Target, a STAS/SEC14 domain-containing protein from Hymenobacteraceae: MNIFHNSFIKLDYEPTTDVLSVNMPTVNVVNMSEVKHTLEIIVEHVRSYDVKRLLVDARKTEIEIDEDIYTAIVSEFSRSLMATRLQKVARIVSSSTVRENVVKKVYGENKLTLEFKNFTDIAPAMEWLVQRER

Starting design, a 77-residue minibinder: MMSEEERRIMEEVREKAKKLEEELPKGGKLAEFLEEAYEEGTYTEEELEEVLERKRDSPVRDVIELLIIAVRLRERQ

The predicted pose of the binder on its target:
Amino acid sequence: MNIFHNSFIKLDYEPTTDVLSVNMPTVNVVNMSEVKHTLEIIVEHVRSYDVKRLLVDARKTEIEIDEDIYTAIVSEFSRSLMATRLQKVARIVSSSTVRENVVKKVYGENKLTLEFKNFTDIAPAMEWLVQRER
Amino acid sequence: MMSEEERRIMEEVREKAKKLEEELPKGGKLAEFLEEAYEEGTYTEEELEEVLERKRDSPVRDVIELLIIAVRLRERQ
Repeated sequence: MNIFHNSFIKLDYEPTTDVLSVNMPTVNVVNMSEVKHTLEIIVEHVRSYDVKRLLVDARKTEIEIDEDIYTAIVSEFSRSLMATRLQKVARIVSSSTVRENVVKKVYGENKLTLEFKNFTDIAPAMEWLVQRER
Repeated sequence: MMSEEERRIMEEVREKAKKLEEELPKGGKLAEFLEEAYEEGTYTEEELEEVLERKRDSPVRDVIELLIIAVRLRERQ
């Protein structure tokens, strides 16, 4: 069920699986401040719906800003999510890019309190997210 | 048609949801969302039990339990 949308993102939440789904926008110099605000909106919905599982669809996301700036944005978002009760994040990517290196760096350098995995397809991502036990 | 018992349950749901929104932002939006879904008939008893399983550690647990009872009462009318 859609619980939020604007010109950048759409948030869909399914309480029976406890999965919040988002399609991530393209990031460039022009929209960077709106993207940062949008990431804060995601965190607020994770908190206010007490979400345990996040699906991030980045298959259509293009990163058109400097790598160091993007790394800072991803790091802040990751820290904010770790301050919630979120347990799992599945990220869907369409290809191997420089962007993959940034995400690996952020999660490799931070001490994670949540589980994170990259996927290329939605079906295996959802299967992993909704597992009841290891 | 809403029975008196169902009405009392839904009044308690509204009160608990309001407190969750006022005191802590944890799950307050979920309680409101589920109350609206109940009014629309969106989820079955079985689906609400899945929600309860996912949220048994959440402050919203009591609201979900009440909504399950309310669905049972509606289905028996």

The site combines a largely nonpolar patch, formed by the target's Met1, Ile3, Pro15 and Tyr49, with a polar rim that includes Thr16, Asp18, Ser48, Asp50, Arg85 and Arg132. The binder meets it with its second and third helices and neighbouring loops. All mutations are in the binder, and the starting design is the initial running best. Every structure and every change in binding described here comes from computation, with no measurement to confirm it.

## Step 1: T42D

Binder Thr42 sits in a loop and only grazes the target's Met1. What does a negative charge do here?

Result: The design ranks about the same, and the running best stands. Asp42 makes no steady contact, which suggests that the brush with target Met1 matters little.

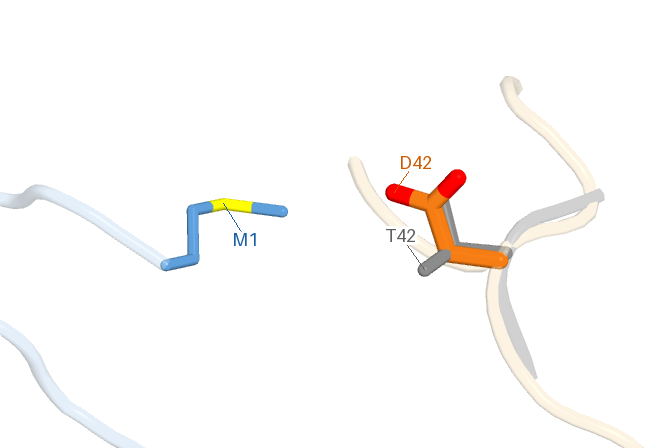
T42D beside target Met1, with the old side chain gray, the new one orange and target residues blue. In every panel, a dashed line is a polar contact in that particular model; a bond that most other predictions lack is treated as absent in the text.

## Step 2: F33E

Binder Phe33, in helix 2, lies against the target's Met1, Ile3, Pro15 and Tyr49. Can glutamate stand in for the ring?

Result: The variant is predicted to bind more weakly and is dropped. Glu33 still touches target Met1 and hydrogen-bonds to target Tyr49, but no longer reaches the other residues. That bond probably cannot repay the cost of drawing a charge out of water onto a nonpolar surface.

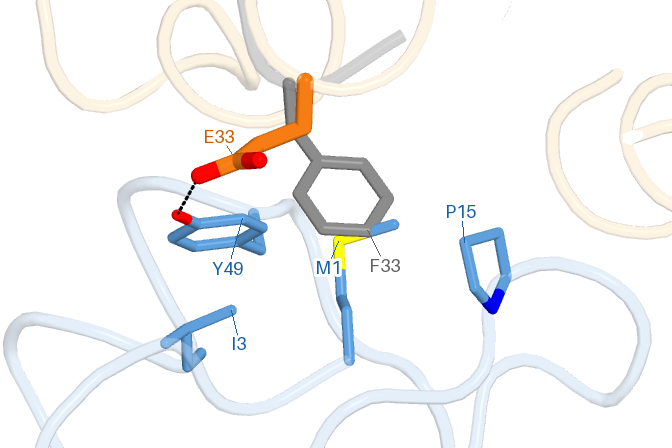
F33E with target Met1, Ile3, Pro15 and Tyr49.

## Step 3: D57Q

Binder Asp57, in the loop after helix 3, hydrogen-bonds through its backbone to the target's Arg85. Does its charge matter?

Result: Predicted binding is essentially unchanged, so Asp57 stays. Gln57 makes the same bond, as one might expect of a contact that does not use the side chain.

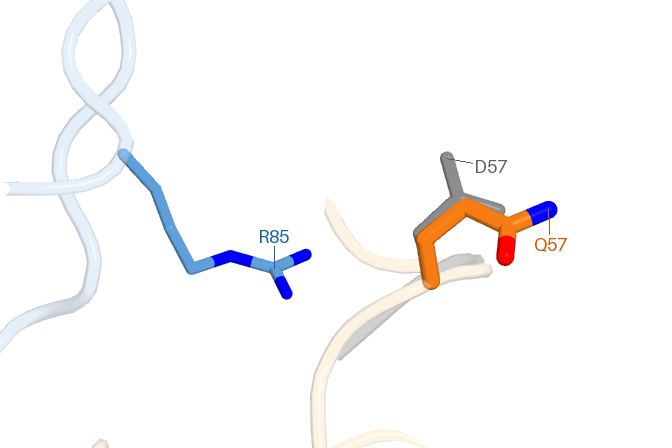
D57Q beside target Arg85.

## Step 4: L30V+Q77R

Binder Leu30, in helix 2, rests on the target's Tyr49, while the terminal Gln77 has no steady partner. What follows from shortening one and charging the other?

Result: The ranking holds level, and neither mutation is kept. Val30 hardly reaches target Tyr49, and Arg77 finds no partner. The pose shifts: binder Lys29 leaves target Ser48 and Tyr49, while binder Pro25 settles against target Glu44, His45 and Ser48. These gains and losses may cancel.

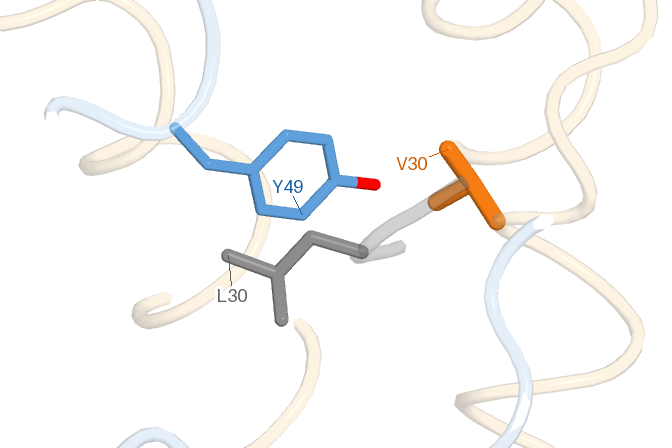
L30V near target Tyr49, with the old binder laid onto the new pose.

## Step 5: G27P+Y43H

Binder Gly27 shares a backbone hydrogen bond with the target's Ser48, and binder Tyr43 covers target Pro15 and Thr16. How do proline and histidine fare in these loops?

Result: The modelled interface deteriorates, and the pair is discarded. His43 bonds to target Glu14 and keeps Thr16, but leaves Pro15. The pose shifts, and both positions 27 and 29 of the binder lose their bonds to target Ser48. Proline's rigid backbone, which lacks an amide hydrogen, is a plausible cause, though the histidine may contribute.

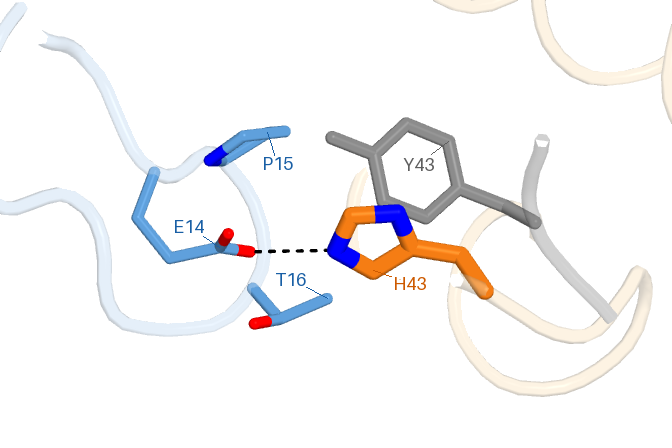
Y43H with target Glu14, Pro15 and Thr16.

## Step 6: E50Y

Binder Glu50, in helix 3, touches the target's Thr16 and forms a salt bridge with target Arg132. What happens with an aromatic ring instead?

Result: The design ranks much as before, leaving the running best in place. Tyr50 keeps the contact with target Thr16 and gives up the salt bridge. Ion pairs at an interface's edge compete with water and often contribute little, which may apply here.

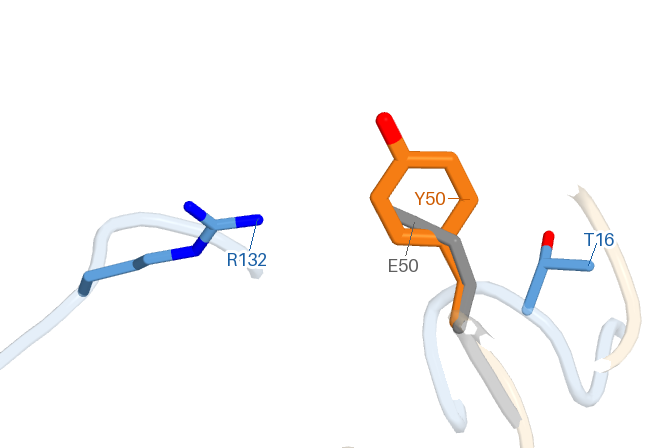
E50Y with target Thr16 and Arg132.

## Step 7: V51A+K55R

In helix 3, binder Val51 sits on the target's Pro15 and Thr16. Binder Lys55 pairs with target Asp18 and hydrogen-bonds to target Tyr13 and the backbone of Tyr49 and Asp50. How does a smaller residue at 51 combine with a larger one at 55?

Result: Weaker binding is predicted, and both mutations are set aside. Ala51 scarcely touches the target. Arg55 retains target Tyr13 and Asp18, but bonds to the backbone of Pro15 instead of Tyr49 and Asp50. Either thinner packing or the rearranged bonds could be responsible.

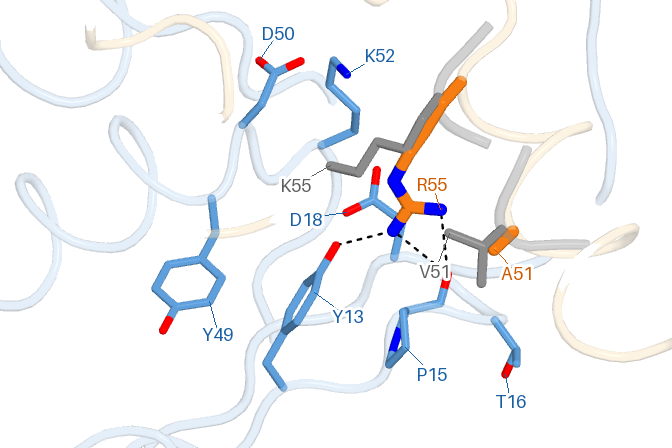
V51A+K55R among target Tyr13, Pro15, Thr16, Asp18, Tyr49 and Asp50.

## Step 8: G27Q

Binder Gly27 meets the target's Ser48 backbone to backbone. What does a flexible polar side chain do here, with nothing else changed?

Result: This variant ranks lower and is not kept. Gln27 has no steady contact, the pose shifts, and binder Lys29 again comes away from target Ser48 and Tyr49. Since proline brought a similar shift, the loop probably needs glycine's small size or backbone freedom.

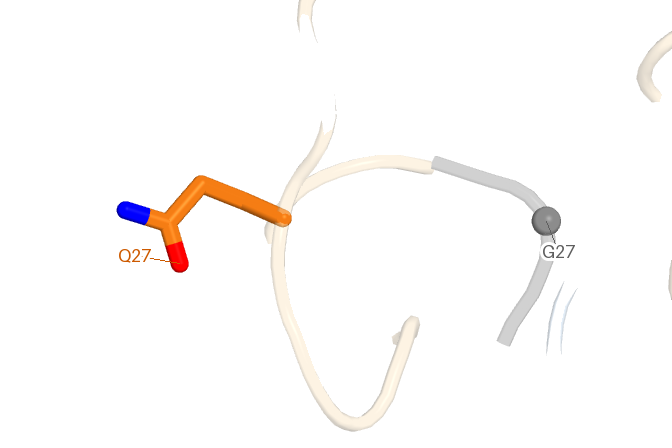
G27Q, with the old binder laid onto the new pose and no target residue close enough to draw.

## Step 9: L24G

Binder Leu24 lies in the loop before helix 2, with no steady target contact. What comes of removing its side chain?

Result: The design is predicted to bind more tightly and becomes the running best. Gly24 makes no steady contact either, but binder Pro25 now rests on target Arg47 and Ser48, and binder Lys55 packs against target Asp18. The effect appears indirect: glycine may let the loop settle closer to the target.

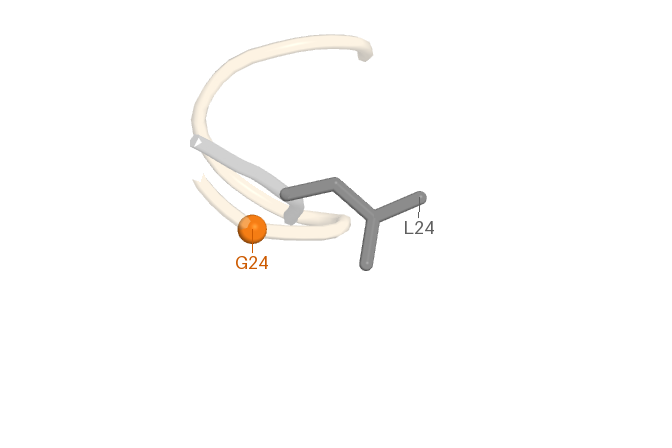
L24G, with no target residue close enough to draw.

## Step 10: P59N

Binder Pro59, in the loop after helix 3, just brushes the target's Asp50. Does exchanging it for asparagine make a difference?

Result: The modelled interface is about as good as before, and Pro59 stays. Asn59 has no steady partner, so neither the faint contact nor proline's rigidity seems essential.

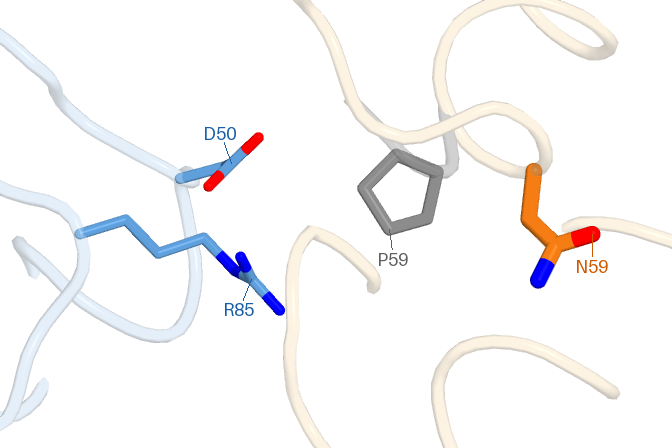
P59N near target Asp50 and Arg85.

## Step 11: P25R+V51Q

Binder Pro25 now leans on the target's Arg47 and Ser48, and binder Val51 on target Pro15 and Thr16. What if both become long and polar?

Result: No clear change in binding is predicted, and the running best stands. Arg25 makes no steady contact, whereas Gln51 keeps valine's partners and adds a hydrogen bond to target Thr16. A gain at 51 could mask a loss at 25, or both could be neutral.

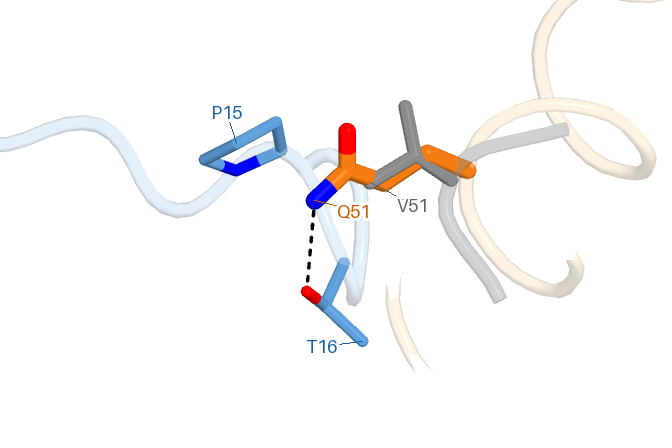
V51Q with target Pro15 and Thr16.

## Step 12: S58V+P59W

Binder Ser58 hydrogen-bonds to the target's Asp50, which binder Pro59 only skims. How does this loop respond to nonpolar side chains?

Result: The variant ranks far lower and is rejected. It cannot be placed on the target with confidence, so its contacts are unknown. Valine lacks the hydroxyl that suits target Asp50, and tryptophan may crowd the loop. Asparagine was tolerated at 59, but that says little about so large a ring.

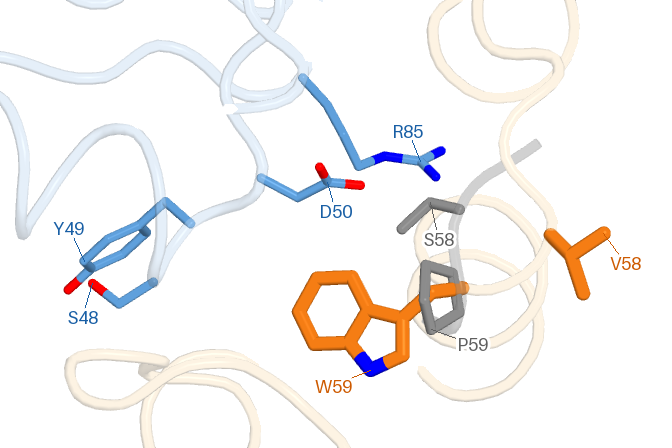
S58V+P59W laid onto the earlier design's pose, near target Ser48, Tyr49, Asp50 and Arg85.

## Step 13: E50S

In the running best, binder Glu50 contacts only the target's Thr16. How does a small, neutral side chain compare?

Result: The two rank about equally, so Glu50 remains. Ser50 still touches target Thr16, suggesting that this contact needs little length.

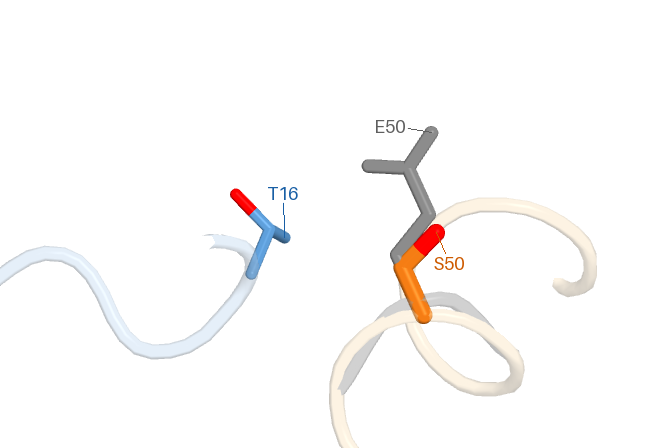
E50S beside target Thr16.

## Step 14: E50R

Binder Glu50 again starts out against the target's Thr16. What does reversing its charge do?

Result: Predicted binding hardly moves, and the mutation is not adopted. Arg50 only grazes target Thr16. With tyrosine, serine and arginine all tolerated, this position seems to have little influence.

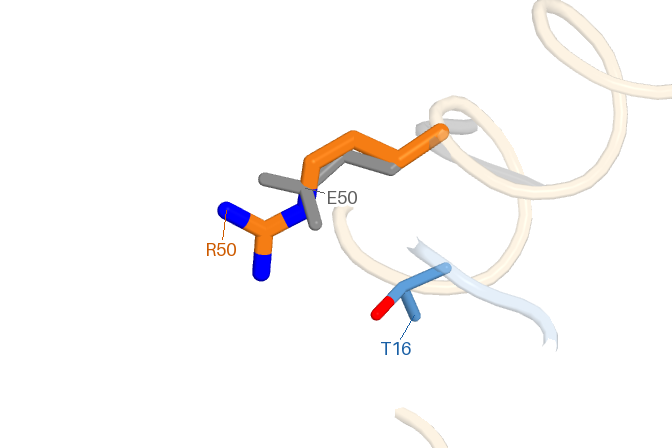
E50R beside target Thr16.

## Step 15: F33L+E53W

Binder Phe33 covers the target's Met1, Ile3, Pro15 and Tyr49, while binder Glu53, in helix 3, now forms a salt bridge with target Arg132. What happens when one ring is removed and another added?

Result: The modelled interface improves, and both mutations enter the running best. Leu33 keeps target Met1 and Tyr49, while binder Leu30 takes up target Pro15. Trp53 lies against target Arg132, plausibly because an aromatic face suits arginine's flat, charged end. Neither mutation can be credited alone. Still, leucine gives up the same partners as glutamate did in step 2, which points to charge as the likelier problem there.

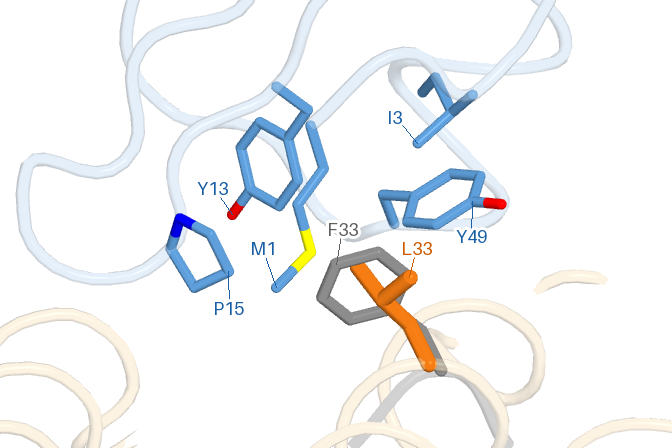
F33L with target Met1, Ile3, Tyr13, Pro15 and Tyr49.

## Step 16: L30E+Y43A

Binder Leu30 rests on the target's Pro15 and Tyr49. Binder Tyr43 covers target Met1, Pro15 and Thr16 and bonds to target Glu14. How do glutamate and alanine fare in their places?

Result: The design is predicted to bind much more weakly and is discarded. Glu30 hydrogen-bonds to target Tyr13, but Ala43 has no steady contact, and binder positions 30, 34 and 43 all leave target Pro15. Stripping this nonpolar cover while introducing a charge probably explains the fall, though each mutation's share is unknown.

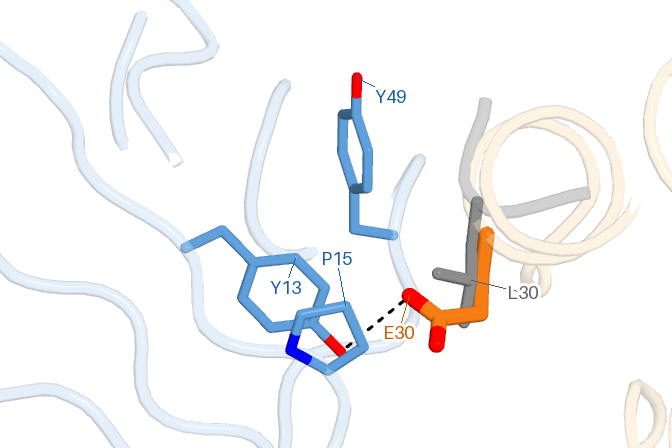
L30E with target Tyr13, Pro15 and Tyr49.

## Step 17: L34I

Binder Leu34, in helix 2, touches the target's Pro15. Does its isomer behave the same way?

Result: The variant ranks lower, so Leu34 stays. Ile34 makes no steady target contact. Isoleucine branches nearer the backbone and probably cannot put its bulk where leucine does.

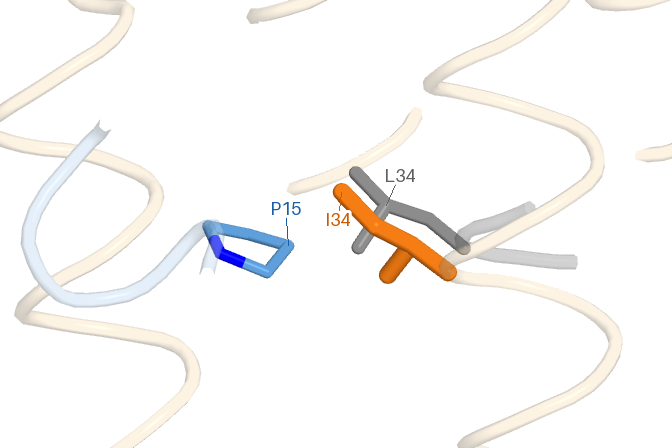
L34I near target Pro15.

## Step 18: K26Y

Binder Lys26, in the loop before helix 2, now has only a glancing contact with the target's Arg47. What does tyrosine do here?

Result: Tighter binding is predicted, and this becomes the running best. Tyr26 packs against target Arg47, Asp50 and Arg85 and hydrogen-bonds to the backbone of target Ala83. Binder Gly27 and Gly28 gain backbone bonds to target Arg47 and Ser48, respectively. A neutral ring probably suits the flanking arginines better than another positive charge, and may steady the loop.

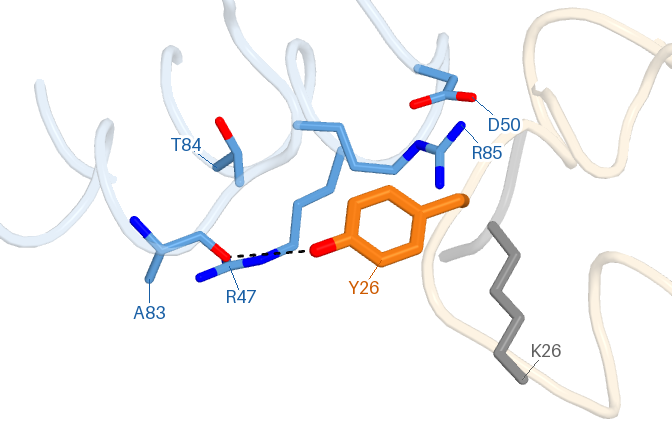
K26Y with target Arg47, Asp50, Ala83, Thr84 and Arg85.

## What this target wants

The best design overall carries L24G+K26Y+F33L+E53W. It ranks far higher than the start, and its interface is predicted with confidence.

Final design: MMSEEERRIMEEVREKAKKLEEEGPYGGKLAELLEEAYEEGTYTEEELEEVLWRKRDSPVRDVIELLIIAVRLRERQ

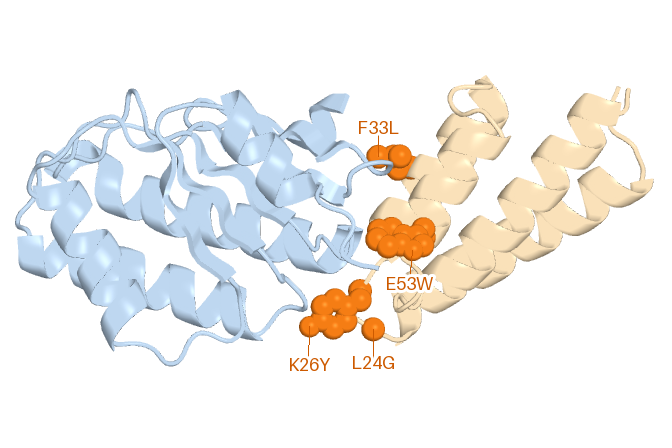
The final complex, with the target pale blue, the binder pale orange and the side chains that differ from the start as orange spheres.

The predictions favor a loop that lies backbone to backbone with target Arg47 and Ser48, with glycine at binder positions 24 and 27 and tyrosine at 26. They also favor uncharged cover over target Met1, Pro15 and Tyr49, supplied by binder Leu30, Leu33 and Tyr43, with leucine rather than isoleucine at 34.

Along the polar rim, the favored design keeps binder Val51 on target Pro15 and Thr16, binder Lys55 at target Asp18 and binder Ser58 at target Asp50, and places binder Trp53 on target Arg132. These preferences rest on paired mutations and are less certain. Binder positions 42, 50 and 57 tolerate the replacements tried.

The predictions disfavor replacing binder Gly27, putting acidic side chains on the nonpolar patch, thinning the cover over target Pro15, and making binder positions 58 and 59 bulky and nonpolar together.